# A nanobody interface around a histidine kinase phenylalanine

A single phenylalanine was the only aromatic residue in the site examined here, on a histidine kinase from a Verrucomicrobiota bacterium. Around it lay aliphatic and charged side chains from several helices and loops. All structures and binding effects described below were predicted by computation, and none was measured.

Target sequence: MQKKVLIVEDNPELSELLRLNFEEAGFSTGTASNGRDALTQARAFSPDLVLLDLMLPELDGFAVCEILRGDPAMAGVRIVMLTGVSGQLTRYAGLESGADDYVTKPINPELLVAKVRKLLCRSPEGERFISSK

Starting nanobody (VHH) sequence: QVQLVESGGGSVQAGGSLRLSCAASGSIFSPNFMGWYRQAPGKQRELVAAIHTNGAALYADFVKGRFTISRDNAKNTVYLQMNSLKPEDTAVYYCKATLIPRGGGLEYDEYWGQGTQVTVSS

The predicted pose of the binder on its target:
């Protein structure tokens, strides 16, 4: 089953770079360029994981993360925050908001794809998480 | 009923400082986020800074360390210390509060202040 990644990023160049890399890696992608659209797309696209930039116009990434975590229907959605090279306080604040992990900009798309793959995609679907080890 | 009351605006010469305050009243729960937006004539409203109840803060790129946001959760009050003001900072500054109800799905409430004028003159 193809996993779905929602990319929430207001920088169009970075958004397109991420989209291309994740689609090449076998993910289905959706995009949103602001926090309100992110909530609309989370409902409509039903992602398995959200890549969420902190610095969004209007509704910021911390607010989006907290809103997503407050909805029981979104309980299974993984959230990875995309942060600037900011202090540890920002990183801690995101974890308190319920994010599953952080990635600091500048982003290496290949490493980010690998991180997301590990979070979502484990073994071939045919084995369905059988006793592997 | 939640109401936001801004204060601290005014006129100052370039290089000067101002401290904006905004108190939220009528809420029985602290707003999850409080923040400041600004709108100059003929321009779109833009985020200046936002701060969560846990103290995490975000700043727009144009702030460049000149402004500091803080909040007093017990008073539901947010502050914006504005230093090294430039004529480009001239705008109406709006306070915003965001409330995120527990178990409300993807719903949230926003409240806006009436705005306070900041004028930075030559």
């Amino acid at each position: 089953m193809q996993k779905k990644v929602l990319i929430v990023e207001d920088n169009p160049e970075l958004s397109e770079l991420l989209r291309l890399n994740f689609e090449e890696a076998g993910f289905s992608t959706g995009t949103a360029s602001n926090g309100r659209d992110a909530l609309t797309q989370a409902r409509a696209f039903s992602p398995d994981l959200v890549l969420l930039d902190l610095m969004l116009p209007e509704l910021d990434g911390f607010a989006v993360c907290e809103i997503l975590r407050g909805d029981p229907a979104m309980a299974g959605v993984r959230i990875v925050m995309l942060t600037g090279v900011s202090g540890q306080l920002t990183r801690y604040a995101g974890l308190e908001s319920g994010a599953d992990d952080y990635v600091t900009k500048p982003i290496n798309p290949e490493l980010l794809v690998a991180k997301v793959r590990k979070l979502l995609c484990r073994s071939p679907e045919g084995e369905r998480f059988i006793s592997s080890k | 009923q939640v109401q936001l009351v801004e204060s601290g605006g005014g006129s100052v010469q370039a290089g000067g400082s101002l401290r904006l305050s905004c108190a939220a009243s009528g809420s029985i729960f602290s707003p999850n986020f409080m923040g400041w937006y600004r709108q100059a004539p003929g321009k779109q409203r833009e985020l200046v800074a936002a701060i969560h109840t846990n103290g995490a803060a975000l700043y727009a790129d144009f702030v460049k360390g000149r402004f500091t946001i803080s909040r007093d959760n017990a008073k539901n009050t947010v502050y914006l210390q504005m230093n090294s003001l430039k004529p480009e900072d001239t705008a109406v500054y709006y306070c915003k509060a965001t409330l995120i109800p527990r178990g409300g799905g993807l719903e949230y409430d926003e409240y806006w202040g009436q705005g306070t004028q900041v004028t930075v003159s030559s």

Residues were numbered sequentially along each chain, without an antibody numbering scheme. Every substitution was made in the binder, and each variant was built on and compared with the baseline, the best design at that point.

## CDR3 and the surface around target I67

Applied to the starting binder, F33L/Y108I was predicted to be highly detrimental to binding. F33, in CDR1, had rested against target F62, A63 and E66. Y108, in CDR3, had hydrogen-bonded to target R36 while covering L39, L59 and I67. The variant could not be placed reliably on the target. Isoleucine has neither the reach nor the hydroxyl of tyrosine, a plausible cause, although F33L may have contributed.

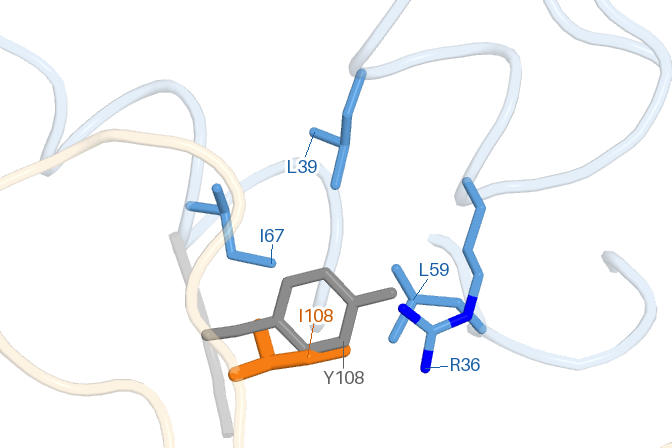
Y108I beside target R36, L39, L59 and I67, with the old side chain in gray, the new one in orange and target residues in blue. Here and below, any dashes link polar atoms that lie close in one sampled model; the discussion ignores those that don't recur across predictions.

For N54K/L106H/E107W, the computed verdict was a severely impaired binder. Binder L106 had nestled among target R43, I67, L68, D71 and M74, whereas binder N54 and E107 only grazed the surface. No dependable complex emerged. A polar histidine probably suited this largely nonpolar niche poorly, though the added lysine and tryptophan could also have interfered.

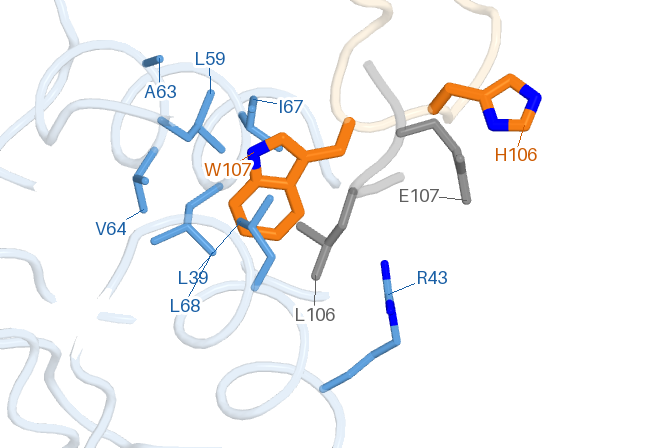
L106H and E107W, laid onto the earlier design's pose, near target L39, R43, I67 and L68.

Judged against the baseline, G104S/L106D conferred greatly diminished predicted binding. Binder G104 had only brushed target G70, and the variant's position was unresolved. Aspartate at 106 would put a negative charge among hydrophobic side chains and near target D71, a cost that nearby R43 might not offset.

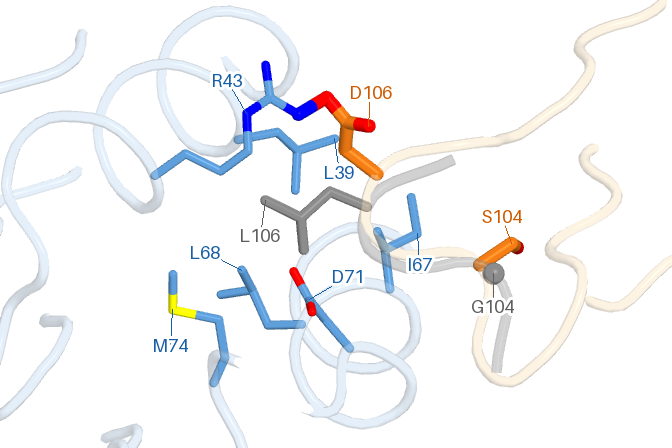
L106D and G104S with target R43, I67, L68, D71 and M74.

When Y59S/K96R/L106V was examined, the result was a predicted loss relative to the baseline. Binder Y59 and K96 had made marginal contact with target M55 and E58, respectively. Again no binding mode was established, although the decline was milder. Valine preserved the nonpolar character of position 106 but may have been too short to fill the niche.

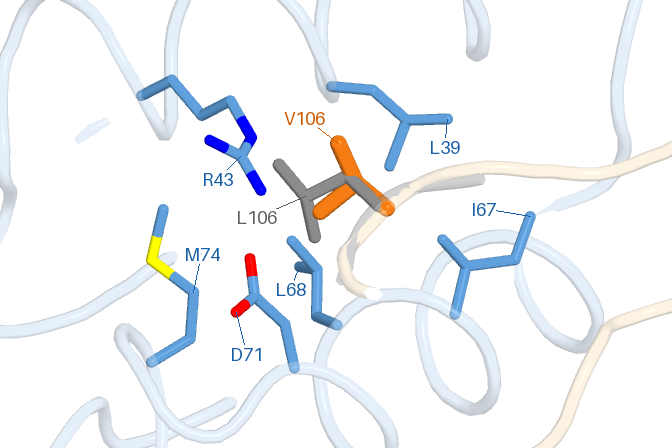
L106V with target R43, I67, L68, D71 and M74.

The pair F33L/L106S was expected to be very damaging to binding. It removed the ring lying against target F62 and put a small polar group in place of the leucine beside target I67 and M74. Weakening two hydrophobic contacts together could explain why no trustworthy arrangement was found, but their shares could not be separated.

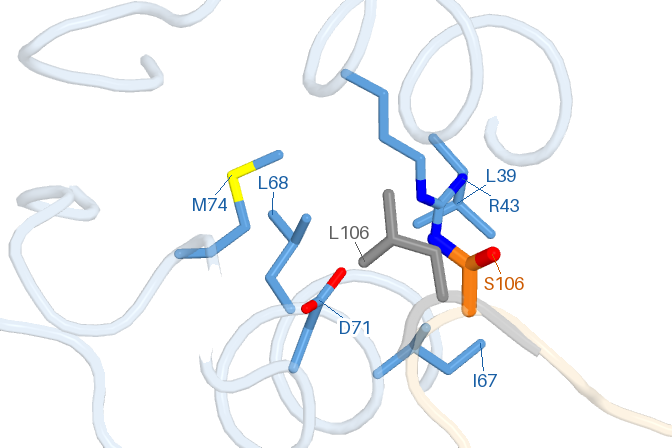
L106S with target R43, I67, L68, D71 and M74.

The verdict on A56F/Y108D/E110W was a much poorer binder in the model. A56, in CDR2, had touched target A93, while binder Y108 and E110 had held target R36 through a hydrogen bond and a salt bridge. The new contacts could not be determined. Tryptophan cannot form that salt bridge, and aspartate cannot replace a ring's nonpolar surface, so both CDR3 changes were plausible liabilities.

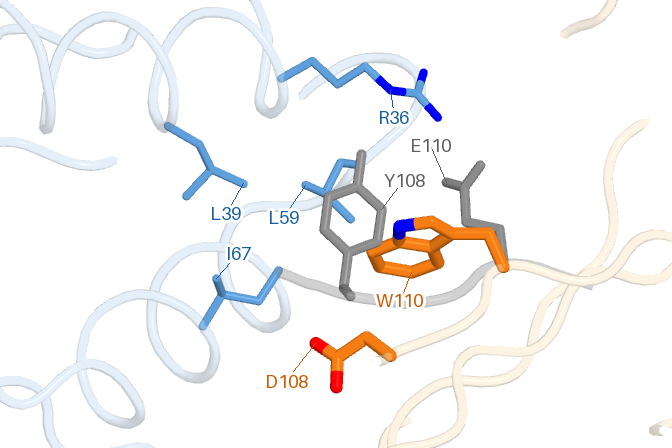
Y108D and E110W, laid onto the earlier design's pose, with target R36, L39, L59 and I67.

Compared with the baseline, L106W/Y108I sharply reduced predicted binding. Both original residues had contacted target I67, and both replacements were hydrophobic, yet the variant had no well-defined placement. This suggested that shape mattered too: tryptophan may have crowded one niche while isoleucine underfilled the other.

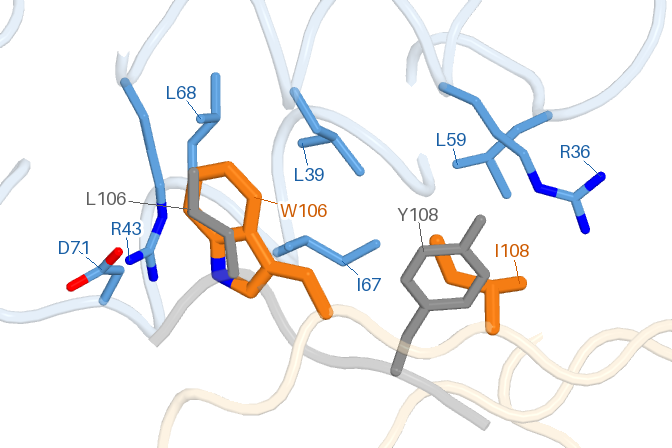
L106W and Y108I with target R36, L39, R43, L59, I67, L68 and D71.

For N32R/G55Y/G105Y, the calculation returned a large loss. N32, in CDR1, had hydrogen-bonded to target E66, binder G55 had no persistent partner, and binder G105 lay lightly against target D71. No credible complex was obtained. Arginine can pair with glutamate but may have been too long here, and replacing two glycines could have restricted the loops' conformations.

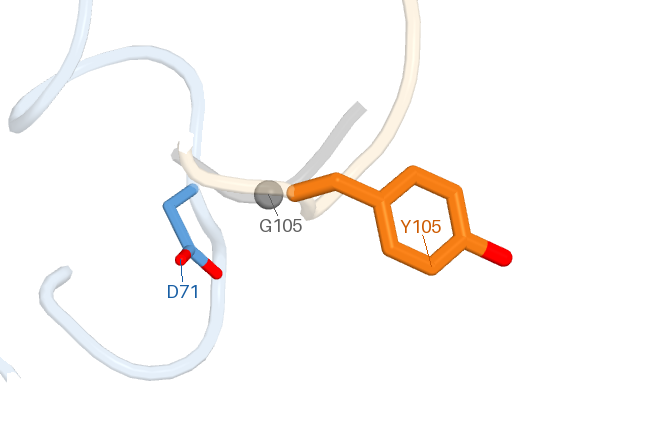
G105Y beside target D71.

## CDR2 and the neighbouring CDR3 contacts

Applied to the baseline, L58R/G103R was predicted to be neutral for binding, and it was not retained. Binder L58 had contacted target L54, M55, D60 and F62. Arginine kept L54 and F62, presumably through its aliphatic stem. At binder position 103, a faint contact with target G70 disappeared. The full set of leucine contacts at 58 therefore appeared dispensable.

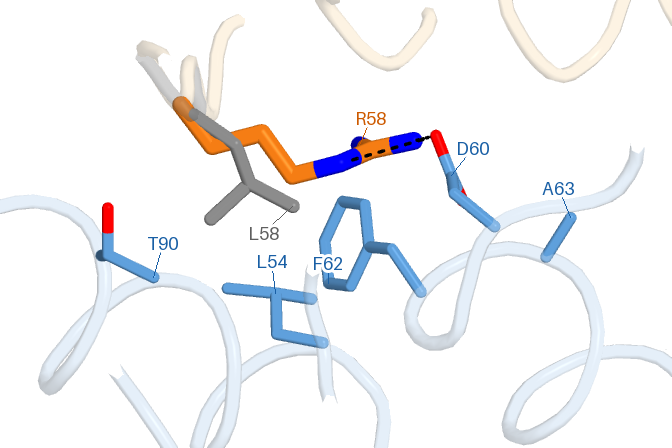
L58R, with the old binder laid onto the new pose, near target L54, D60, F62 and A63.

The A56T/Y59D/L106G variant was computed to be a greatly impaired binder. Its CDR2 substitutions altered small contacts with target A93 and M55, while glycine removed the entire side chain that had sat against target I67, L68 and M74. The binding geometry was left uncertain, and the vacated niche offered the simplest explanation.

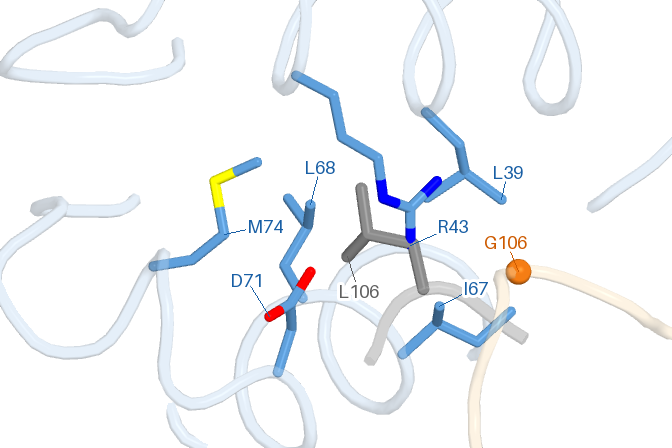
L106G with target R43, I67, L68, D71 and M74.

Relative to the baseline, N54D/K96Q/I100E conferred far weaker predicted binding. I100, in CDR3, had lain against target E66 and I67, and the other two residues were peripheral. The variant found no convincing position. Its two new carboxylates and lost lysine may have caused repulsion from an already acidic surface, particularly between binder E100 and target E66.

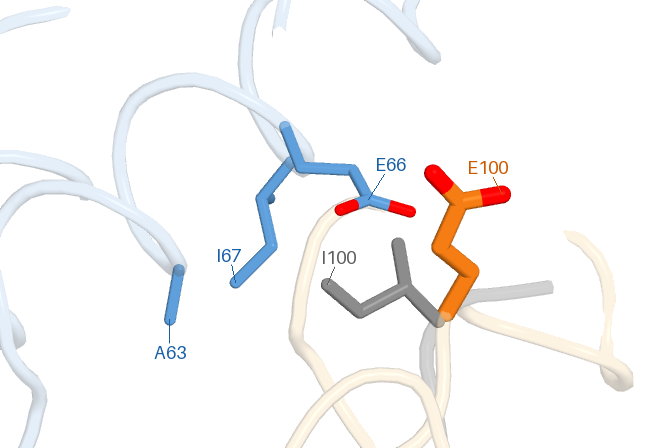
I100E, laid onto the earlier design's pose, with target A63, E66 and I67.

With G55R/L58I/I100R, the modelled result was a steep loss, and no reliable contacts could be assigned. Arginine at 100 offered a charge complementary to target E66 but gave up the compact hydrophobic group beside I67. The added bulk at binder position 55, or altered branching at 58 near target F62, could also have been responsible.

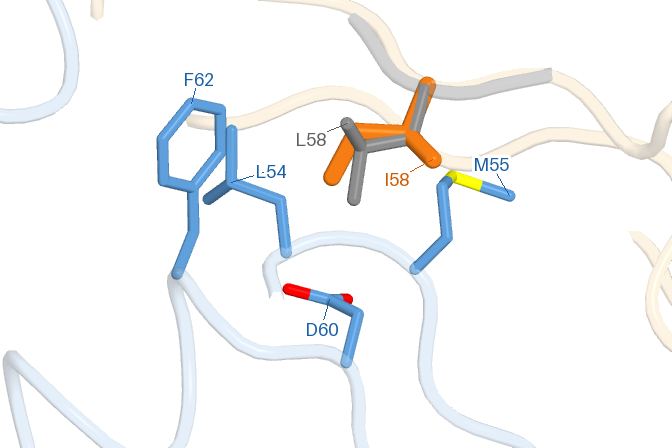
L58I, laid onto the earlier design's pose, with target L54, M55, D60 and F62.

## The face around target F62 and the flanking loops

The combination A56I/E110D was predicted to be beneficial for binding and became the baseline. Where binder A56 had touched target A93, isoleucine reached F62 and L95. The shorter D110 lost the salt bridge to target R36 in this model and only skimmed target E58 and L59. The added hydrophobic contact was the likelier source of the gain, although neither substitution was tested alone.

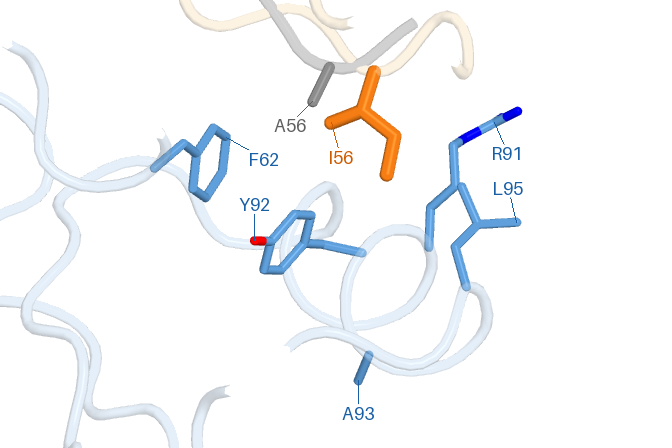
A56I with target F62, Y92, A93 and L95.

Built on that new baseline, N32K/N54R/G105F was judged a far poorer binder by the prediction. Binder N32 had hydrogen-bonded to target E66, binder N54 had no lasting contact, and the backbone of binder G105 now bonded to target R43 and D71. The variant could not be positioned with any certainty. Lysine may have overshot E66, or phenylalanine may have disturbed the CDR3 turn.

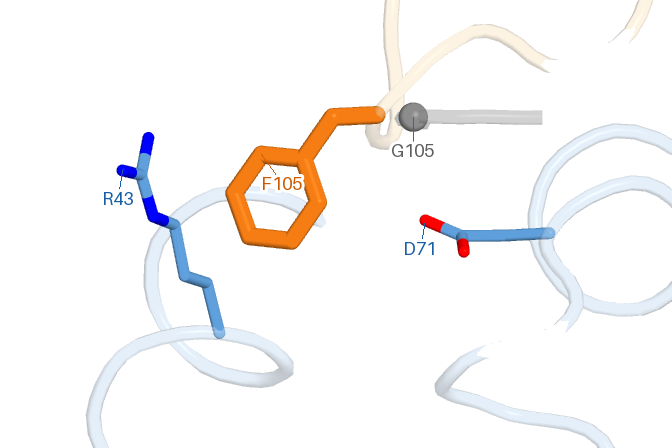
G105F with target R43 and D71.

Against the same baseline, F33T/L58A/T98V conferred improved predicted binding and was carried forward. T33 kept the contacts with target F62 and A63, gave up E66, and gained a hydrogen bond to target D60. Binder A58 retained target L54 and F62 while releasing M55 and D60. V98, in CDR3, met target L59 and A63, whereas threonine had scarcely reached L59.

Elsewhere, binder A50 came against target D60 and F62, framework Y37 lost its hydrogen bond and packing with target E58, and binder G105 lost its bond to D71. The smaller side chains at 33 and 58 may have let the binder settle differently around F62, but the gain belonged to the three substitutions jointly.

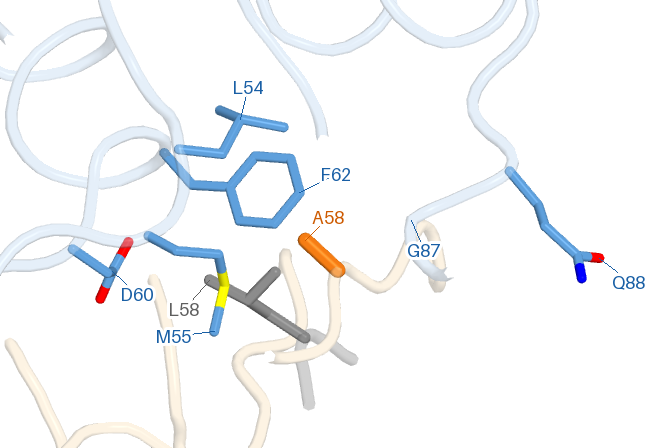
L58A with target L54, M55, D60 and F62.

When I56A/A58L/G105P was examined, the result was a predicted loss, and the baseline stood. Binder I56 had by then spanned target F62, L89 and A93, of which alanine kept only F62. The restored binder L58 regained target M55, and Y37 recovered target E58, but T33 no longer packed against target D60, nor A50 against F62. P105 preserved the backbone bond to target R43. The decline thus seemed more likely to stem from reversing the CDR2 substitutions than from the proline.

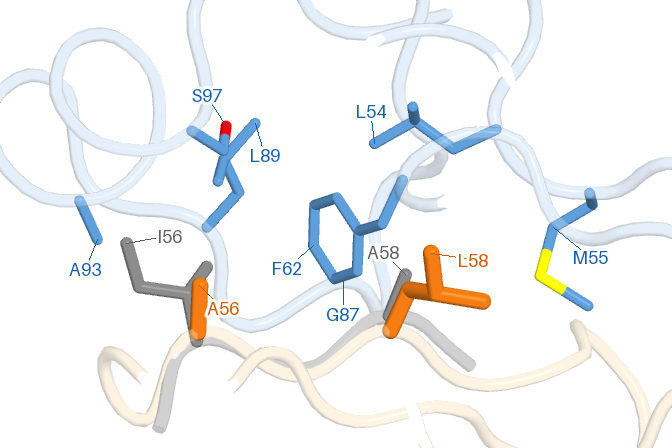
A58L and I56A with target L54, M55, F62, L89 and A93.

## The interface as a whole

The best design carried F33T/A56I/L58A/T98V/E110D. It was predicted to bind far better than the starting nanobody, with a confidently modelled interface in which D110 did form a salt bridge to target R36.

Its sequence was: QVQLVESGGGSVQAGGSLRLSCAASGSIFSPNTMGWYRQAPGKQRELVAAIHTNGIAAYADFVKGRFTISRDNAKNTVYLQMNSLKPEDTAVYYCKAVLIPRGGGLEYDDYWGQGTQVTVSS

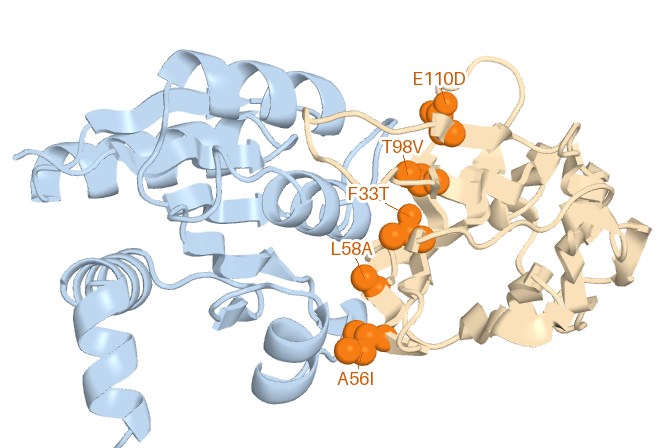
The whole final complex, with the target in pale blue, the binder in pale orange and the side chains that differ from the start as orange spheres.

The predictions favored keeping the CDR3 residues gathered around target I67: a compact hydrophobic isoleucine at 100, leucine at 106, and tyrosine at 108 to cover target L39 and L59 and bond to R36. Every variant that altered one of these fared worse, though always alongside other substitutions. The preferred polar contacts were N32 and H52 with target E66, an acidic residue at 110 near target R36, and backbone bonds from binder G104 and G105 to target G70 and R43.

Around target F62, the models favored a small hydrogen-bonding threonine at 33 for target D60, isoleucine at 56 reaching toward target L89 and A93, and a small alanine at 58. Valine at 98 added nonpolar contact with target L59 and A63. They argued against charge at 100, any of the tested changes in size or polarity at 106, and loss of the ring at 108, and more tentatively against long basic residues at 32 or aromatics at 105.